# A nanobody against a Rhodococcus Tox-REase-5 domain

The surface this nanobody covers includes a strand near the end of the target chain, an acidic helix beside it, and a largely hydrophobic patch. The target is a Tox-REase-5 domain-containing protein from the Rhodococcus erythropolis group, possibly just one domain of it. Nothing here is measured in a lab: structures and outcomes are all computed predictions.

Target sequence: DITLLASERGQSQSVATGSFLSRRRQEIASMFDQNGNLTPNAAFQQLVTGVDPAFTYYLPAPFRPTGRISIDNWIRELNILQEVKGNYDMLFRPHVPDFMRDNIVDGMLEQAERQVRAIALAGSDAHLQWVFLQEQAAQIMEDAFDEVIGLENINIIVFGGE

Starting nanobody: QVQLVETGGGLVQAGGSLRLSCAASGNISNIVLTGWFRQAPGKQRELVAAIDDDGDTNYADSVKGRFTISRDNTKGSVYLQMNSLKPEDTAVYYCAALQRVGRKIYREYWGRGTQVTVSS

Co-folded model of the target and the binder:
Amino acid sequence: DITLLASERGQSQSVATGSFLSRRRQEIASMFDQNGNLTPNAAFQQLVTGVDPAFTYYLPAPFRPTGRISIDNWIRELNILQEVKGNYDMLFRPHVPDFMRDNIVDGMLEQAERQVRAIALAGSDAHLQWVFLQEQAAQIMEDAFDEVIGLENINIIVFGGE
Amino acid sequence: QVQLVETGGGLVQAGGSLRLSCAASGNISNIVLTGWFRQAPGKQRELVAAIDDDGDTNYADSVKGRFTISRDNTKGSVYLQMNSLKPEDTAVYYCAALQRVGRKIYREYWGRGTQVTVSS
Repeated sequence: DITLLASERGQSQSVATGSFLSRRRQEIASMFDQNGNLTPNAAFQQLVTGVDPAFTYYLPAPFRPTGRISIDNWIRELNILQEVKGNYDMLFRPHVPDFMRDNIVDGMLEQAERQVRAIALAGSDAHLQWVFLQEQAAQIMEDAFDEVIGLENINIIVFGGE
Repeated sequence: QVQLVETGGGLVQAGGSLRLSCAASGNISNIVLTGWFRQAPGKQRELVAAIDDDGDTNYADSVKGRFTISRDNTKGSVYLQMNSLKPEDTAVYYCAALQRVGRKIYREYWGRGTQVTVSS
């Protein structure tokens, strides 16, 4: 089983015992605009998860230099881990060069592979969900996940409203 | 599109009971999971109870034995019966539903929430 915890202080924590996580202060500062309000992506993450976006969960990941990977939320009772993706217009906006879209898709595939691998290494049966603000981004990533062995079982959630 | 509307919240004394209702409207086909979440001030939102399309239920440990989730399949409404209420149950309660719309794509809907306040 995975043990997931959130740090309310927003600081890095050791992953030596296998489950605890915070964000560094620099990452926290980037979630606020010049007026002290959450950025649109941070606000969406908070809307989806109900968690202060200054917090995140880590999974142990010995294959990473940091020893860990991040995930945005854990619904413990359902054993669901969630990654939240806000505005990704660049995936489907007209006139965006293919290499820019490909870089974003590749980055998401790499993130998903790390998450799936960390879940497997933890011996967990947690279900991984990717929650998208934008249906078009969700559809693009469904197709991309289907083409990669090990990612085809990721459930894709489109946030549907109130 | 699916809209969810919660009703039944209010003020109740400790030891009392409330029944919350979640009414779904719009295109409600293929809803595979419906649940109740709650959020108290200063706390993370947490799952309270969920029911899937097979009728299987899940509960938070803090509410097991006191709360019961149920579904009226004819109306598509989901209910949360809350008994033996404690001040710690004070929160905004949200209904949420998950709708399958593709092979692996689901839509997630949330209601606006209803306040439950339990006085000592």

Numbering is sequential along each chain, with no antibody scheme, and every mutation is in the binder. At the start, CDR3 pairs its backbone with target I156, V158 and G160, while the framework and CDR2 cover target residues around G50 and L78. Each candidate is built from, and compared with, the current lead, initially the starting design.

## CDR3 along the target strand

What follows from Y to F at position 59 in CDR2, with L to F at position 98 in CDR3? Predicted binding is greatly reduced. Y59 only grazes target E77, while L98 rests against target I157. The candidate has no reliable pose. A ring may crowd the space at 98, but this pair cannot establish that.

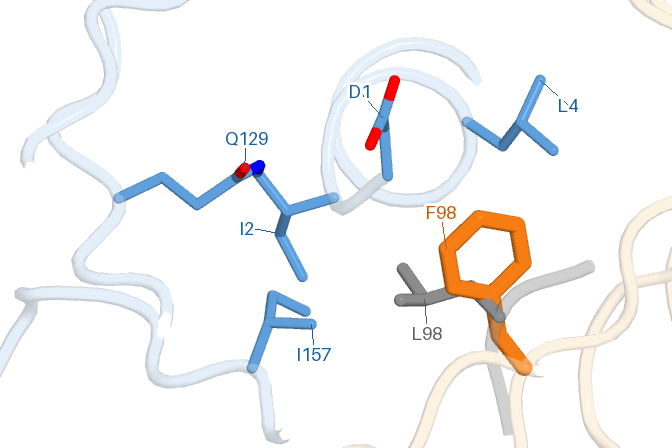
L to F at position 98 near target Q129 and I157, with the old side chain gray, the new one orange and target residues blue. Dashes in these pictures mark polar contacts in a single prediction; some don't hold up in repeat predictions, and the text doesn't count them.

How does R to L at position 103 in CDR3 fare? It ranks worse. R103 forms a salt bridge with target D146, which leucine cannot do. The new pose is uncertain, but losing a charge that complements the helix is a plausible cause.

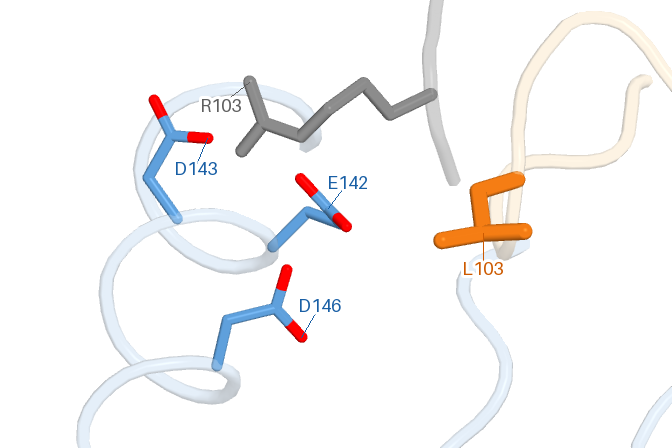
R to L at position 103, with target E142, D143 and D146.

What about Y to I at position 106, also in CDR3? This candidate is predicted to bind far worse and cannot be placed with confidence. Y106 lies against target N155 and I157 while its backbone pairs with I156 and V158. Isoleucine is hydrophobic and suits strands, so the missing ring may be what matters.

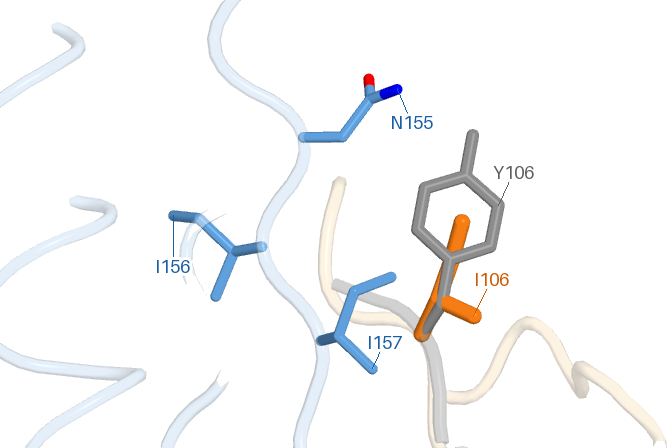
Y to I at position 106, with target N155, I156 and I157.

## CDR2, CDR3 and the acidic helix

What happens with N to K at position 58, G to R at position 102 and K to R at position 104? Predicted binding is improved, and this becomes the current lead. K58 in CDR2 touches target L78, as asparagine did. In CDR3, R102 makes a salt bridge with target E142, where glycine had no steady partner.

R104 keeps lysine's bonds to target D146, E152 and I156 and adds hydrogen bonds to the backbone of E142, L151 and I154. Arginine's broad, donor-rich tip suits such a cluster of carbonyls, though no single mutation can take the credit.

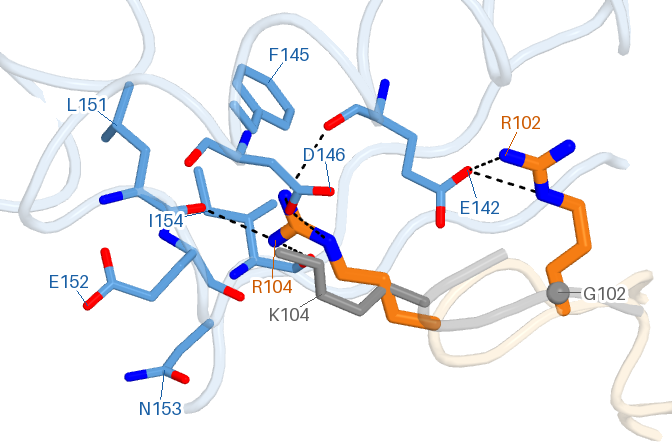
K to R at position 104 and G to R at position 102, with target E142, D146, L151, E152 and I154.

How does Y to N at position 106 compare? It scores below the current lead. Asparagine keeps the backbone bonds to target I156 and V158 but loses tyrosine's contact with I157. Strand pairing alone seems insufficient without a side chain covering that hydrophobic neighbour.

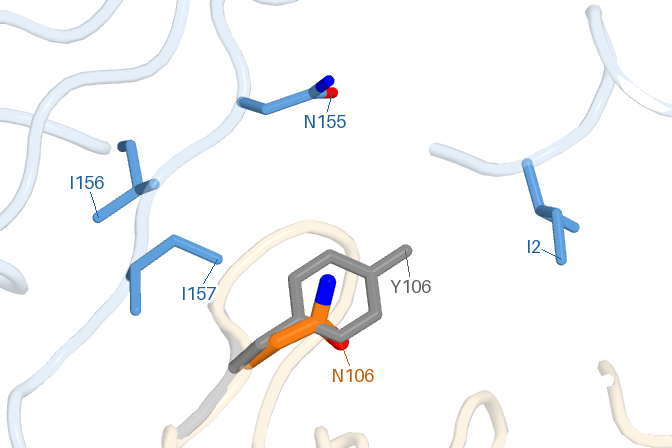
Y to N at position 106, with target N155, I156 and I157.

What comes of L to R at position 33, R to L at position 104 and R to V at position 107? Predicted binding is much weaker, with no dependable pose. L33 in CDR1 only brushes target D1 and T3. The CDR3 mutations remove more: R104's hydrogen-bond network and R107's salt bridge with target E135. Either loss could contribute.

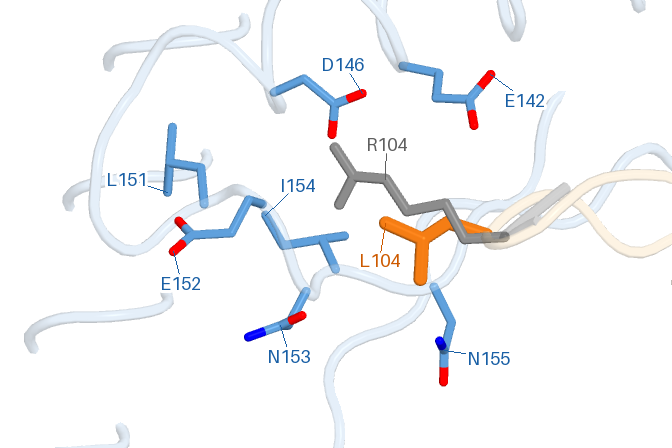
R to L at position 104, with target E142, D146, L151 and E152.

And D to Y at position 52, R to L at position 104 and I to H at position 105? The candidate ranks far worse, and its placement is unresolved. D52 in CDR2 touches target L4 and sits near the like-charged D1, while I105 contacts target Q139, E142 and I156. Any relief of repulsion at 52 fails to offset the other changes.

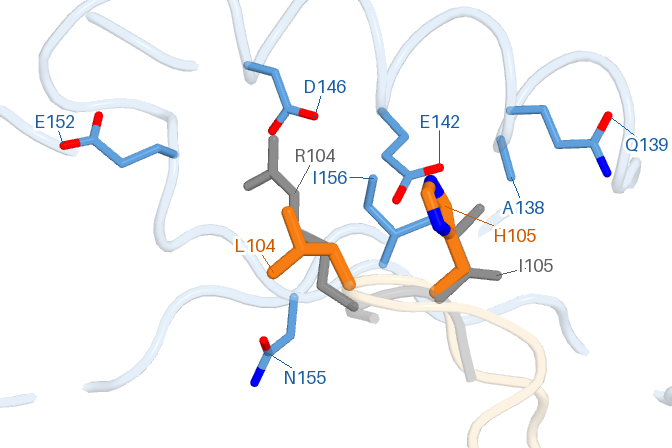
R to L at position 104 and I to H at position 105, laid onto the earlier design's pose, with target Q139, E142, D146 and I156.

What is the effect of D to I at position 53, D to M at position 56 and R to L at position 104? Predicted binding is sharply reduced, leaving no trustworthy pose. In CDR2, D53 is near target D1 and D56 has no steady partner. With little to lose there, suspicion falls on placing leucine among the target oxygens around 104.

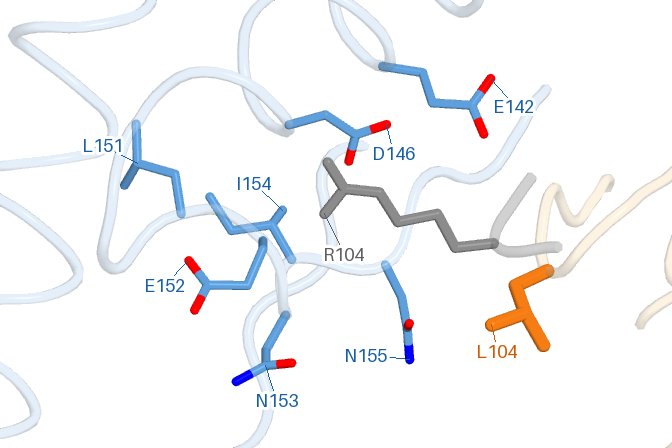
R to L at position 104, laid onto the earlier design's pose, with target E142, D146, L151 and E152.

How do L to H at position 33 and R to H at position 104 perform? The pair is predicted to bind worse, and the pose shifts. H33 loses leucine's faint contacts. H104 retains bonds with target E142, E152 and I156, but not the D146 salt bridge or the bonds to L151 and I154. Shorter and mostly neutral, histidine appears to be only a partial substitute.

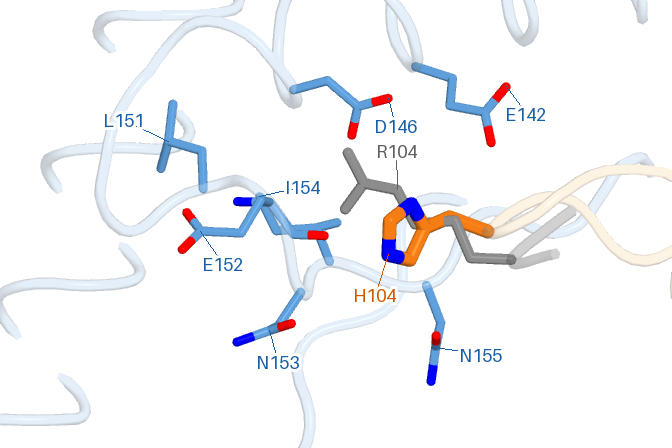
R to H at position 104, with target E142, D146, L151, E152 and I154.

What about D to L at position 52 with R to L at position 104? This scores far below the current lead, again without a settled pose. It removes the acid near target D1 along with the arginine that bridges to target D146. Leucine at 104 is never tested alone, but it is common to all these collapses, making it the likeliest cause.

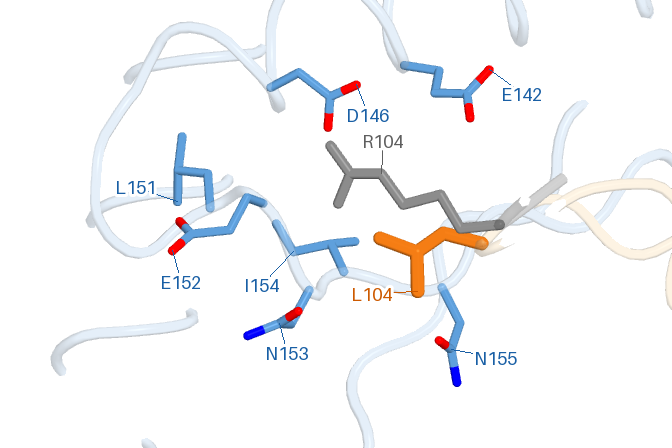
R to L at position 104, with target D146, L151, E152 and I154.

## The strand and its flanks

What results from L to V at position 33 and Y to H at position 106? Predicted binding is weaker, and the binder shifts. V33, like leucine, only skims the target's N-terminus. H106 keeps the backbone pairing but loses target I157, suggesting that a smaller, more polar ring covers the strand less well.

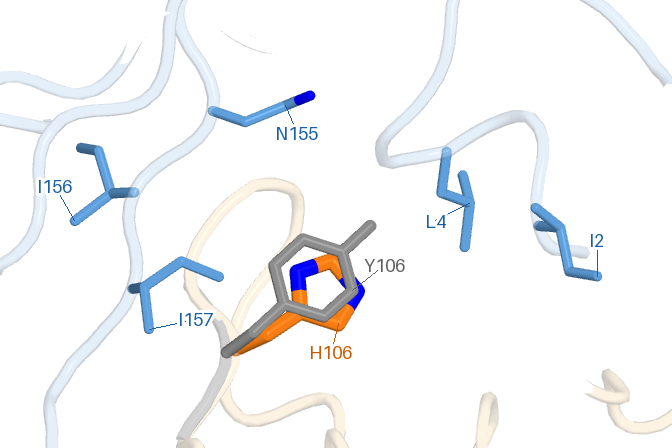
Y to H at position 106, with target N155, I156 and I157.

How does R to Y at position 107 fare? Predicted binding is greatly improved, and this candidate takes over as the current lead. Arginine offered a salt bridge to target E135. Tyrosine hydrogen-bonds to that glutamate and lies against both it and target V158. The site seems to favor a ring that covers nonpolar surface while still supplying a polar tip. Binder R45 also regains a backbone bond with target G50, while binder Q39 loses its own.

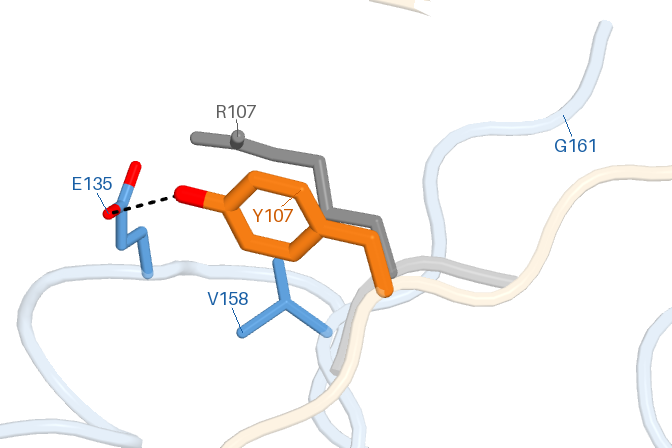
R to Y at position 107, with target E135, V158 and G161.

What follows from A to L at position 50 and Y to T at position 106? The candidate ranks far worse. A50 in CDR2 sits against target L78, which the larger leucine hardly reaches in the shifted pose. T106 keeps the strand pairing and target I157 but loses N155, and binder F37 and L47 lose target I75. Extra bulk at 50, the missing ring or both may unseat the binder.

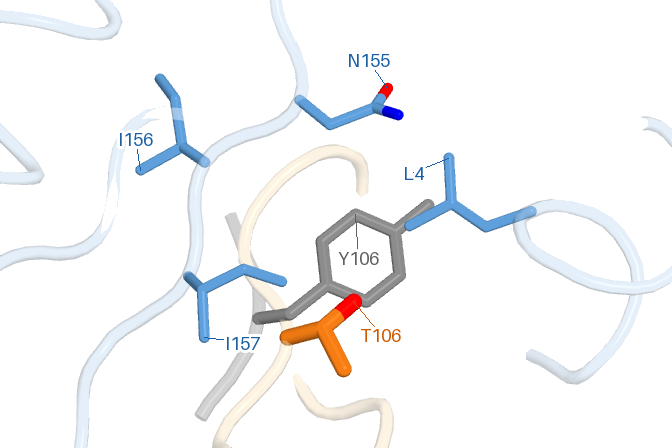
Y to T at position 106, with target N155, I156 and I157.

What do R to K at position 103 and E to I at position 108 do? Predicted binding is reduced. K103 loses arginine's salt bridge with target D146 and its bond to the E152 backbone. I108 keeps glutamate's contacts along the target strand and adds F159. The loss at 103 is the more apparent cost, hinting that charge alone is not enough there.

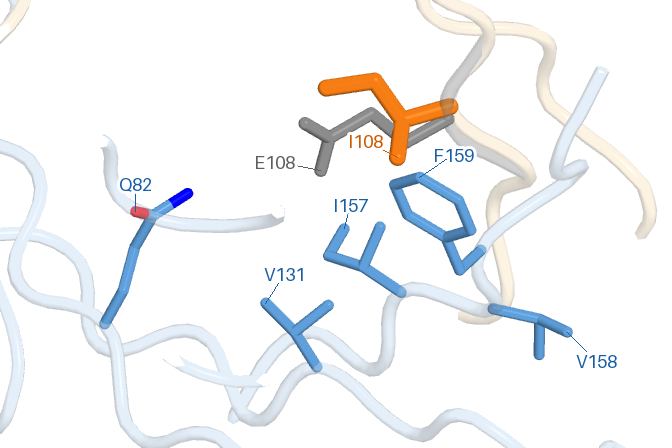
E to I at position 108, with target I157, V158 and F159.

What about I to R at position 105 with E to Q at position 108? The pair scores above the current lead and replaces it. R105 keeps isoleucine's contacts with target E142 and I156, adding salt bridges to E135 and E142 and a hydrogen bond to Q139. Q108 keeps the backbone bonds to target V158 and G160 but loses I157. Both mutations make CDR3 more positive against an acidic surface, so either may help.

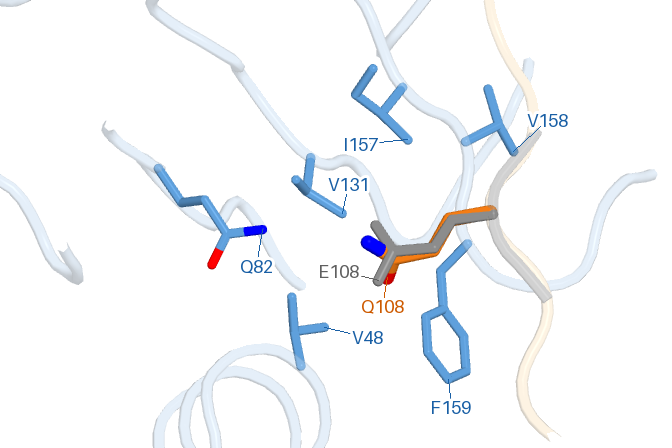
E to Q at position 108, with target I157, V158 and F159.

## CDR1, CDR2 and the CDR3 side chains

What does Y to F at position 59 do alone? Predicted binding is essentially unchanged, and the current lead stays. Either ring only grazes target E77, so the hydroxyl seems dispensable. This points to phenylalanine at 98 as the problem in the first candidate, although the background now differs.

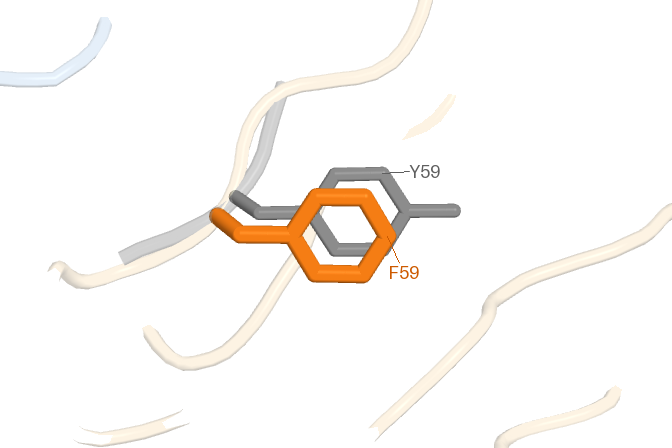
Y to F at position 59, with no target residue close enough to be drawn.

How do Y to R at position 59, Y to W at position 106 and Y to F at position 109 compare? Together they are predicted to bind worse. R59 remains marginal at target E77, W106 keeps tyrosine's strand contacts, and F109 in CDR3 still touches target G160. Binder A50, R103 and R104 lose contacts elsewhere, but those at the mutated positions do not explain the drop.

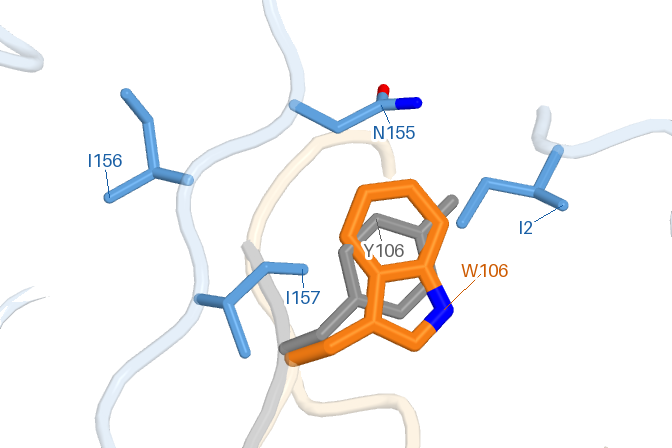
Y to W at position 106, with target N155, I156 and I157.

What happens with L to R at position 33, R to K at position 102 and Y to I at position 107? Predicted binding is weaker. R33 makes firmer contact with target L78 than leucine did. K102 keeps the salt bridge to target E142 but loses the Q139 hydrogen bond. I107 loses target E135 and only brushes V158, which fits the value of tyrosine there without isolating it.

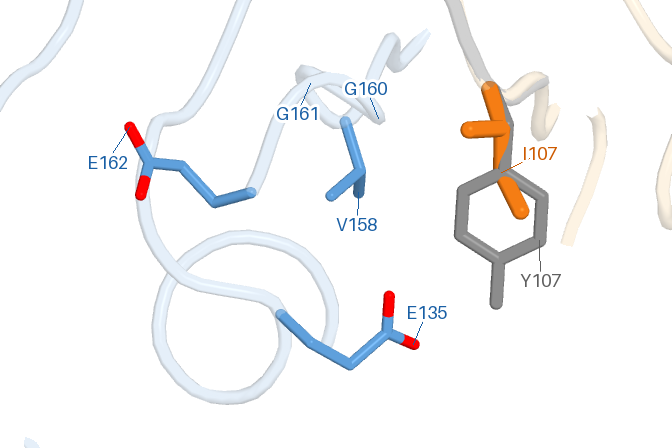
Y to I at position 107, with target E135, V158 and G160.

## What the target wants from a binder

The best design overall carries K58, R102, R104, R105, Y107 and Q108. It ranks far better than the start, and its modelled interface is confident.

Final nanobody: QVQLVETGGGLVQAGGSLRLSCAASGNISNIVLTGWFRQAPGKQRELVAAIDDDGDTKYADSVKGRFTISRDNTKGSVYLQMNSLKPEDTAVYYCAALQRVRRRRYYQYWGRGTQVTVSS

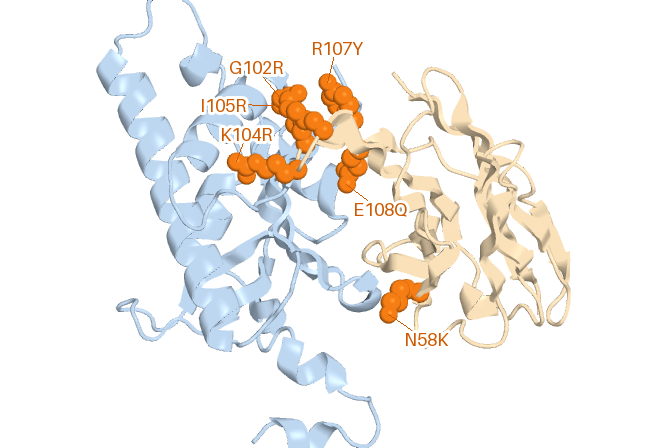
The whole final complex, with the target pale blue, the binder pale orange and side chains that differ from the start as orange spheres.

The predictions favor a CDR3 that pairs its backbone, through positions 104, 106 and 108, with target I156, V158 and G160. Along that strand they favor tyrosine at 106, covering target N155 and I157, and tyrosine at 107, spanning target E135 and V158. The latter is the clearest gain from a single mutation.

Toward the acidic helix and adjoining loop, they favor arginines at 102 through 105. R104 binds target D146 and nearby backbone carbonyls, R103 reaches the E152 backbone, and R102 and R105 engage target Q139 and E142, with R105 also reaching E135. The gains at 102, 104 and 105 all come in combinations, so their separate shares are unknown.

The rest of the modelled interface relies on binder F37, L47, A50 and K58 over the target's I75 to L78 patch, binder R45 bonding to the backbone around target G50, and binder L98 and W110 against target I157 and F159. Position 59 tolerates phenylalanine. The predictions argue against leucine at 103 or 104 and against replacing Y106, even when backbone pairing survives. More tentatively, they discourage added bulk at 50 or 98.